The starting design was a nanobody modelled against an antibiotic biosynthesis monooxygenase from Pseudomonas. None of these binders was made or tested, so every structure and binding outcome here is a prediction.

Target sequence: MPQSSAVSHLVFARARKGQSEKLGARLLALIEPSRNASGCLSFALVNAPQDPDLWLISGSWASEDEMNNWLDAPHVQIFSEIVQTCMVSSLDFQTFATEQEAQAKALQMLRTI

Starting nanobody: QVQLQESGGGLVQAGGSLRLSCAASGSTFNNNNMGWYRQAPGKQRELVAHSFGDRLIVYADSVKGRFTISRDNAKNTVYLQMNSLKPEDTAVYYCNAWVAVRPGDFDDYWGQGTQVTVSS

Modelled complex:
Amino acid sequence: MPQSSAVSHLVFARARKGQSEKLGARLLALIEPSRNASGCLSFALVNAPQDPDLWLISGSWASEDEMNNWLDAPHVQIFSEIVQTCMVSSLDFQTFATEQEAQAKALQMLRTI
Amino acid sequence: QVQLQESGGGLVQAGGSLRLSCAASGSTFNNNNMGWYRQAPGKQRELVAHSFGDRLIVYADSVKGRFTISRDNAKNTVYLQMNSLKPEDTAVYYCNAWVAVRPGDFDDYWGQGTQVTVSS
């Protein structure tokens, strides 16, 4: 296995009908705690410009261990909440070795919508 | 079409353990977006544990620390290890998979359910 180093991720969340504004508000609450977490290089939330139900979170971490520590943090329970309260029709987490690969995937998702 | 088959349910004494399995067949995409819900009589179906993509795993607060989701990608199977079972865990447990139909868009599929009964 190559040396664990910087890692990037995307979270794709699609709101159920009528839930997009509520979903965005809950996901927004994740941003500041994540940006303040150890090893966070960037963390942002984007609503797809031509698909108001699609939300993307992008994050980059100095190491895989620091990303994994973030996944164990209490504020990540927001993901359990949005699933349990039926805010989303899809939720997906993808990791990438580089920020460039993550950006390419994000652009692909935004263009197909 | 995806078909989901649960197994491993049954009757167990409080404090005991069970392991549920869910095998996916048909359109075998990947099992990174599979998980478990449960429904007790007279209650709404609720999340138990669910994997979302590569690394995100969520648990209901009521099962955290007692239940563990895992997967075997080669067998297209997701597991739920249930330890320290309590009578309030009694429910029908449903396997669920979210399958991509286009980028950013998923359909969800459900198994028929397996009964778990925890006696005191």

Numbering runs sequentially along each chain, without an antibody scheme. The nanobody's CDR2 lay along a target strand, where Phe52 and Asp54 made backbone hydrogen bonds to target Phe93. Binder Arg55 reached target Glu64, while binder Leu47, Leu56 and Val58 covered a hydrophobic patch including target Phe79, Val83 and Leu91. From CDR3, Trp98 and Phe106 rested on the same strand. This design was the first baseline, the best so far against which each mutant was compared.

## Positions 52 and 53

With leucine in place of Phe52 and arginine in place of Gly53, both in CDR2, the mutant was much less likely to bind, by the model. Phe52 had covered target Val83 and Leu91, and Gly53 had grazed target Asp92 and Phe93. No reliable pose emerged. Arginine may have crowded the strand, though the leucine could also have contributed.

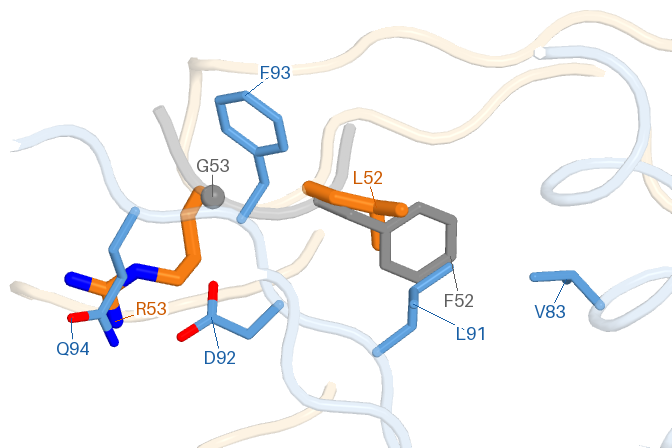
Leu52 and Arg53 overlaid on the earlier pose near target Val83, Leu91 and Phe93, with old side chains gray, new ones orange and target residues blue. Here and below, any dashes link polar atoms that lie close in one sampled model; a bond that most other predictions lack is treated as absent in the text.

## Positions 52 and 104

Arginine in place of Phe52, with asparagine in place of CDR3's Gly104, gave a much weaker expected binder. The model could not place it with confidence. Putting a charge against the greasy target Val83 and Leu91 was plausibly costly, but asparagine might also have disturbed the backbone hydrogen bond from Gly104 to target Arg14.

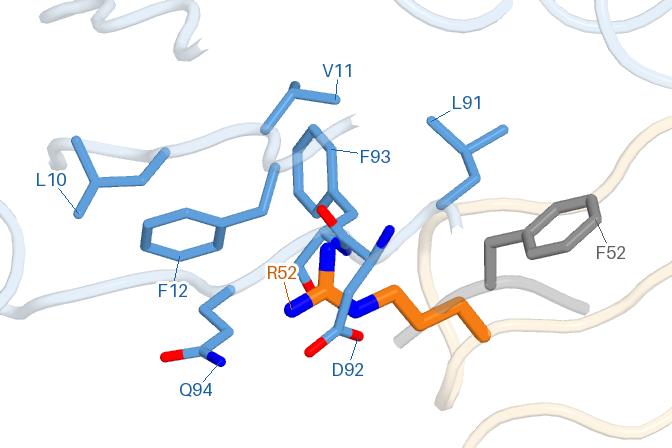
Arg52 in place of phenylalanine, overlaid on the earlier pose near target Phe12, Leu91 and Phe93.

## Positions 55 and 56

Lysine in place of Arg55 and proline in place of Leu56 made binding far less likely, by the model. In the baseline's CDR2, Arg55 formed a salt bridge with target Glu64 and a hydrogen bond with Asn68, while Leu56 nestled against target Phe79, Leu91 and Phe93. The mutant had no dependable pose. Lysine keeps the charge with fewer hydrogen-bonding options, and proline restricts the backbone, so either could have hurt.

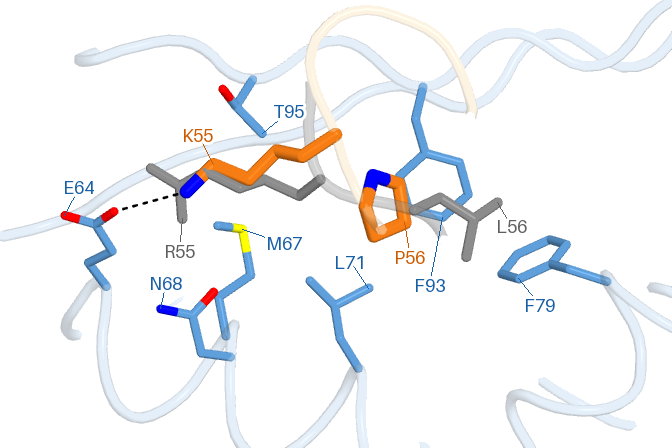
Lys55 and Pro56 in place of arginine and leucine, near target Glu64, Asn68, Phe79 and Phe93.

## Positions 33 and 54

A mutant with glutamine in place of CDR1's Asn33 and arginine in place of Asp54 was expected to be a far weaker binder. Asn33 had only brushed target Leu91 and Asp92, whereas Asp54 had hydrogen-bonded to target Phe93 and Thr95. Both new side chains were longer and perhaps fitted poorly beside the strand, but the pose was too uncertain to tell.

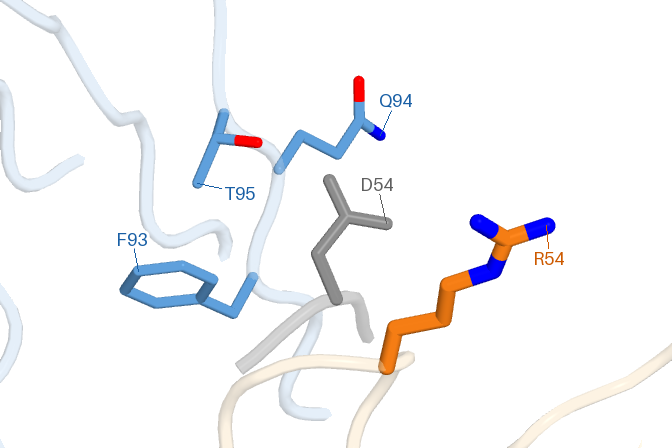
Arg54 in place of aspartate, beside target Phe93, Gln94 and Thr95.

## Positions 53 and 56

Arginine in place of Gly53, now with methionine in place of Leu56, left the nanobody much less likely to bind, by the model. No trustworthy pose was found. The repeat cast suspicion on a long side chain so close to target Asp92 and Phe93, although methionine may also have matched target Phe79 and Leu91 less well than leucine.

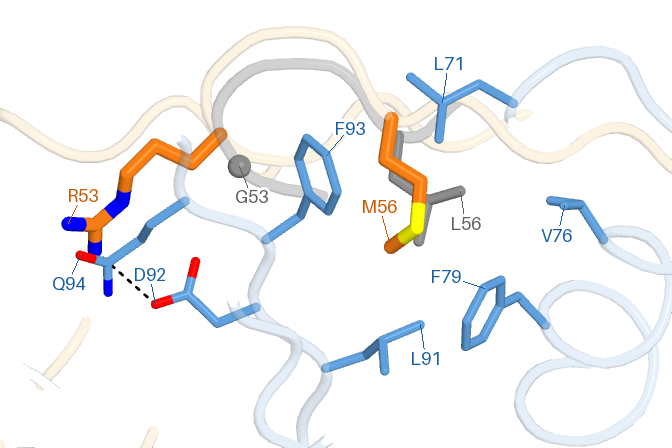
Arg53 and Met56 in place of glycine and leucine, near target Phe79, Leu91, Asp92 and Phe93.

## Positions 53 and 55

Isoleucine in place of Gly53 and tyrosine in place of Arg55 produced a much weaker predicted binder. Its position on the target was unresolved. Tyrosine could not reproduce the salt bridge to target Glu64, and isoleucine added bulk beside the strand; their effects could not be separated.

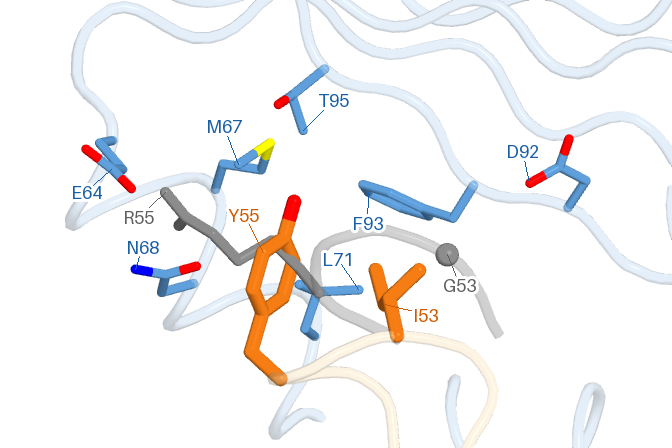
Ile53 and Tyr55 in place of glycine and arginine, near target Glu64, Asn68, Asp92 and Phe93.

## Positions 32 and 104

With tyrosine in place of CDR1's Asn32 and valine in place of Gly104, the mutant was expected to be a stronger binder, and it became the baseline. Neither residue at 32 kept steady contact with the target, and Val104 only grazed target Arg14, where glycine had made a backbone hydrogen bond. The gains were elsewhere: binder Asn33 hydrogen-bonded to target Asp92 and the Leu91 backbone, and binder Leu47 leaned on target Gln84. The benefit may therefore have been indirect, through loop positioning.

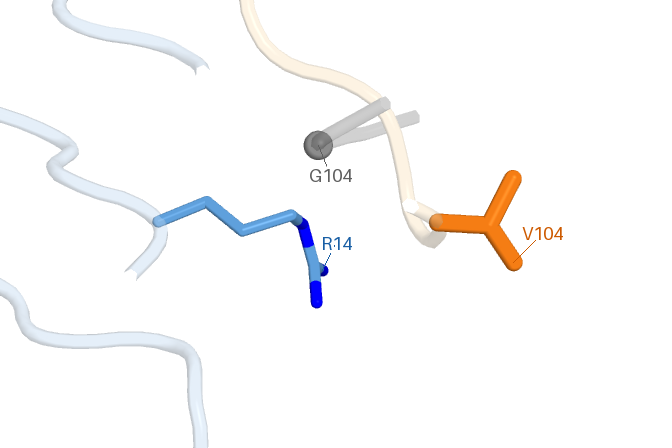
Val104 in place of glycine near target Arg14, with the old binder overlaid on the new pose.

## Positions 58 and 59

Binding became far less likely, by the model, with serine in place of Val58 and glutamine in place of Tyr59, both in CDR2. Val58 had sat against target Phe79 and Ser80, while Tyr59 by now only skimmed Ser80. The mutant found no convincing pose. Small, polar serine would probably have covered the Phe79 ring poorly, though losing the tyrosine may also have mattered.

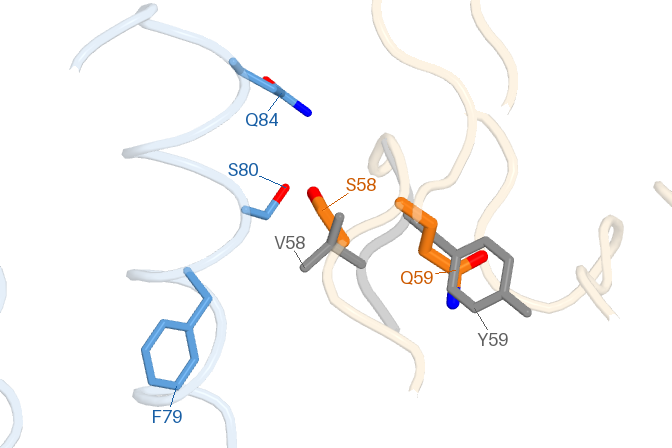
Ser58 and Gln59 overlaid on the earlier pose near target Phe79, Ser80 and Gln84.

## Positions 54 and 100

Glycine in place of Asp54, together with arginine in place of CDR3's Ala100, gave a stronger expected binder and a new baseline. Alanine had hardly reached target Asp92, but arginine formed a salt bridge with it. Gly54 gave up the aspartate's contacts with target Phe93, Gln94 and Thr95, and binder Gly53 lost a backbone hydrogen bond to Asp92. Meanwhile, binder Leu56 reached target Leu71 and Val104 hydrogen-bonded through its backbone to target Arg14. The new charge pair plausibly outweighed the losses, though glycine may have helped by relaxing the turn.

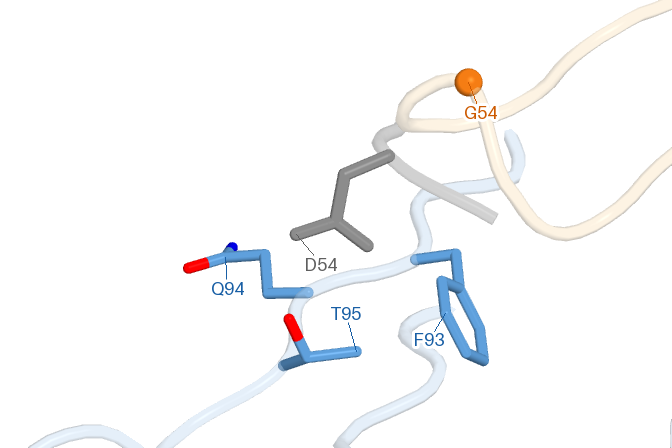
Gly54 in place of aspartate, beside target Phe93, Gln94 and Thr95.

## Positions 54 and 104

The mutant carrying glutamine in place of Gly54 and glycine in place of Val104 was much less likely to bind, by the model. In the current baseline, Val104 was tucked against the target's Phe12, Leu54 and Met109. Glycine kept the backbone bond to target Arg14 but left that hydrophobic patch uncovered, a likely reason for the drop. Gln54 added no steady contact, and binder Leu56 lost touch with target Leu71.

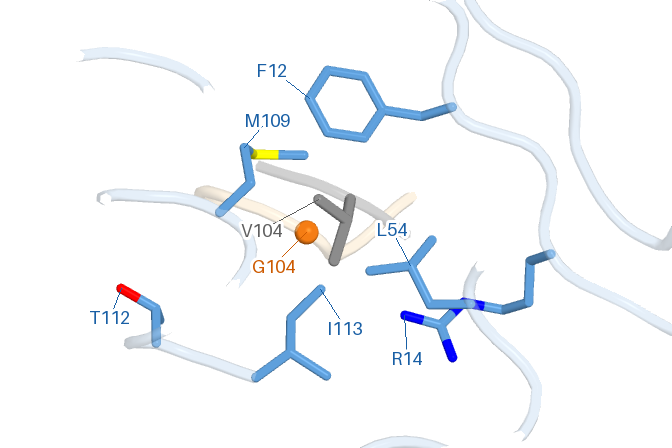
Gly104 in place of valine, near the target's Phe12, Arg14, Leu54 and Met109.

## Positions 52 and 105

Tyrosine in place of Phe52 and tyrosine in place of CDR3's Asp105 made for a weaker predicted binder. Tyr105 lay against target Arg14 without the aspartate's salt bridge. Tyr52 kept target Leu91 but lost Val83, and binder Asn33, Leu47 and Arg55 lost hydrogen bonds. Removing the charge opposite Arg14 seemed a likely cost, and the hydroxyl at 52 may have suited its nonpolar surroundings poorly.

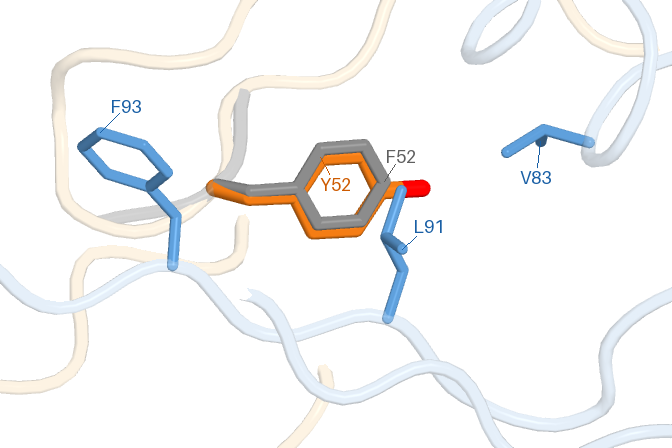
Tyr52 in place of phenylalanine, near target Val83, Leu91 and Phe93.

## Positions 56 and 98

With glycine in place of Leu56 and valine in place of CDR3's Trp98, a far weaker binder was expected. Leu56 had contacted target Leu71, Phe79 and Phe93, and Trp98 had spanned target Val83 and the stretch from Val88 to Leu91. Both replacements removed hydrophobic bulk from the middle of the interface, which probably explained why no firm pose remained.

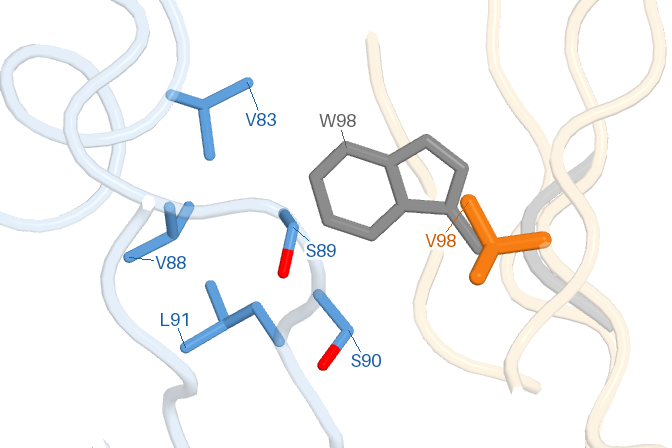
Val98 in place of tryptophan, overlaid on the earlier pose near target Val83, Val88, Ser90 and Leu91.

## Positions 104 and 106

Leucine in place of Val104 and tyrosine in place of Phe106, both in CDR3, left the mutant less likely to bind, by the model. Leu104 kept the valine's contacts and added target Ile113. Tyr106 stayed on target Ser90 and Asp92 and gained a hydrogen bond to the latter. The only loss was binder Pro103's contact with target Met109, so the contacts did not readily explain the decline.

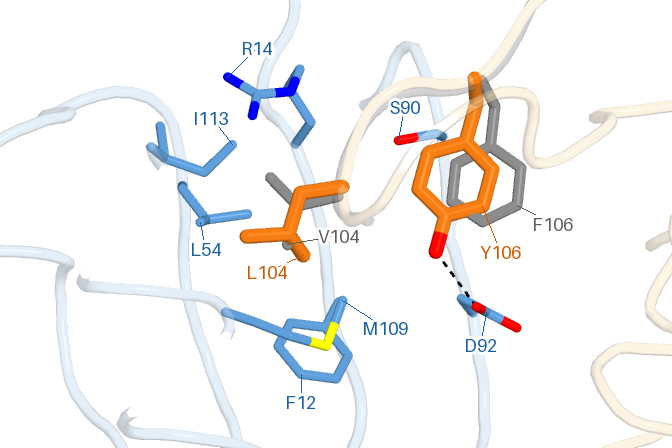
Leu104 and Tyr106 in place of valine and phenylalanine, near target Phe12, Ser90, Asp92 and Ile113.

## Positions 53 and 58

Threonine in place of Gly53 and leucine in place of Val58 left the mutant about as likely to bind, by the model, and the baseline stayed. Thr53 grazed target Phe93 as glycine had, and Leu58 still covered target Phe79 and Ser80. Nearby gains and losses seemed to cancel: binder Tyr37 picked up target Val83, for example, while Phe52 lost it. Position 53 could apparently take a modest side chain, at least next to Gly54.

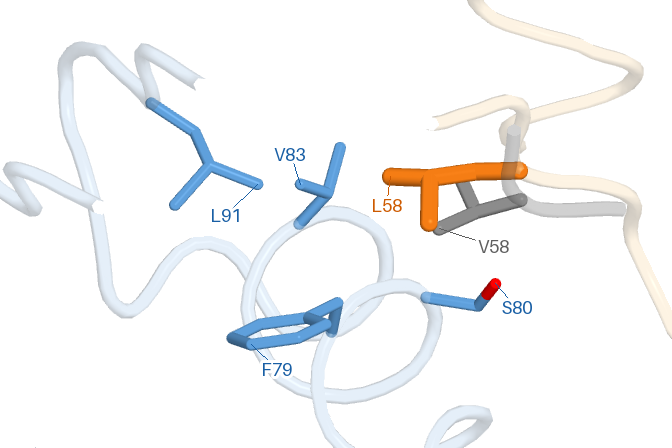
Leu58 in place of valine, near target Phe79, Ser80 and Val83.

## Positions 55 and 103

A much weaker binder was predicted with tyrosine in place of Arg55 and alanine in place of CDR3's Pro103. Tyr55 spread over target Met67, Leu71, Phe93 and Thr95, but offered Glu64 a neutral hydrogen bond instead of a salt bridge and dropped the bond to Asn68. Ala103 scarcely reached target Met109 and Thr112, where proline had rested. The extra aromatic contact apparently could not offset the lost charge, the lost proline, or both.

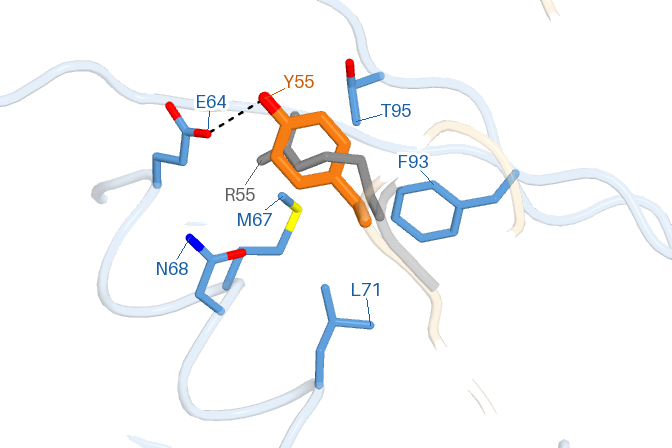
Tyr55 in place of arginine, near target Glu64, Met67, Leu71 and Phe93.

## Positions 52 and 58

Methionine in place of Phe52 and isoleucine in place of Val58 made the mutant more likely to bind, by the model, and it took over as the baseline. Met52 kept target Leu91 and released Val83, which Ile58 now reached along with Phe79 and Ser80. Binder Leu56 gained target Leu91, while Trp98 lost target Val88 and Ser89. Flexible methionine and the larger isoleucine may have shared this hydrophobic surface better as a pair.

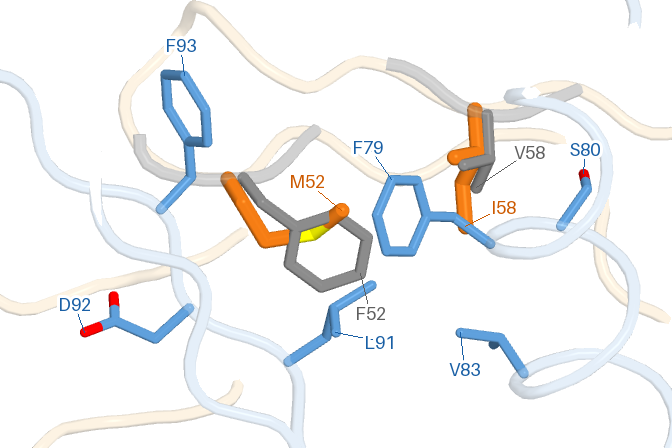
Met52 and Ile58 in place of phenylalanine and valine, near target Phe79, Val83 and Leu91.

## Positions 33 and 100

With isoleucine in place of Asn33 and tyrosine in place of Arg100, the mutant was expected to be a much weaker binder. Asn33 had hydrogen-bonded to target Asp92 and the Leu91 backbone, and Arg100 had paired with Asp92. No credible pose was found, plausibly because that carboxylate lost its amide and charged partners together.

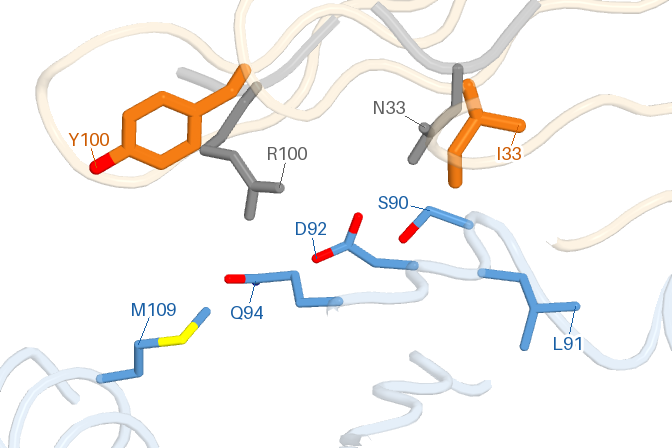
Ile33 and Tyr100 overlaid on the earlier pose near target Leu91, Asp92 and Gln94.

## The resulting design and the target's preferences

The best design carried Tyr32, Met52, Gly54, Ile58, Arg100 and Val104. It had a confidently modelled interface and was expected to be a far stronger binder than the start.

Best design: QVQLQESGGGLVQAGGSLRLSCAASGSTFNNYNMGWYRQAPGKQRELVAHSMGGRLIIYADSVKGRFTISRDNAKNTVYLQMNSLKPEDTAVYYCNAWVRVRPVDFDDYWGQGTQVTVSS

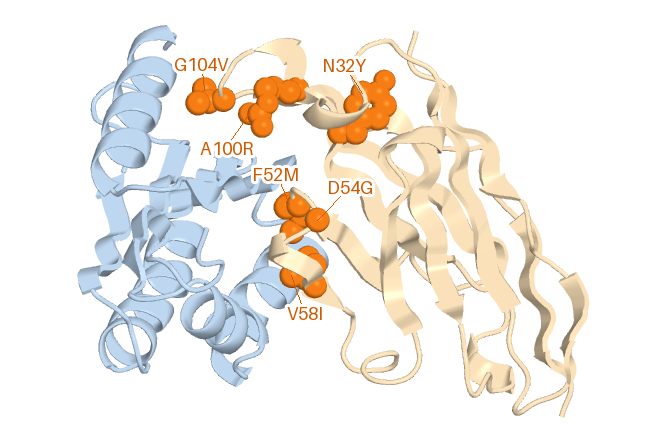
The whole final complex, with the target pale blue, the binder pale orange and side chains that differ from the start as orange spheres.

Because replacements came in pairs, preferences at single positions remained inferences. The predictions favored hydrophobic cover over target Leu71, Phe79, Val83, Leu91 and Phe93, supplied by binder Leu47, Met52, Leu56, Ile58 and Trp98. A second patch, around the target's Phe12, Leu54, Met109 and Thr112, suited binder Pro103 and Val104.

They also favored matched charges: binder Arg55 opposite target Glu64, Asp105 opposite target Arg14, and Arg100 opposite target Asp92, supported by Asn33 and Phe106. What they disfavored was trading those charges for aromatic rings, shrinking the hydrophobic side chains or making them polar, and placing large side chains at binder positions 53 and 54 beside the target's strand.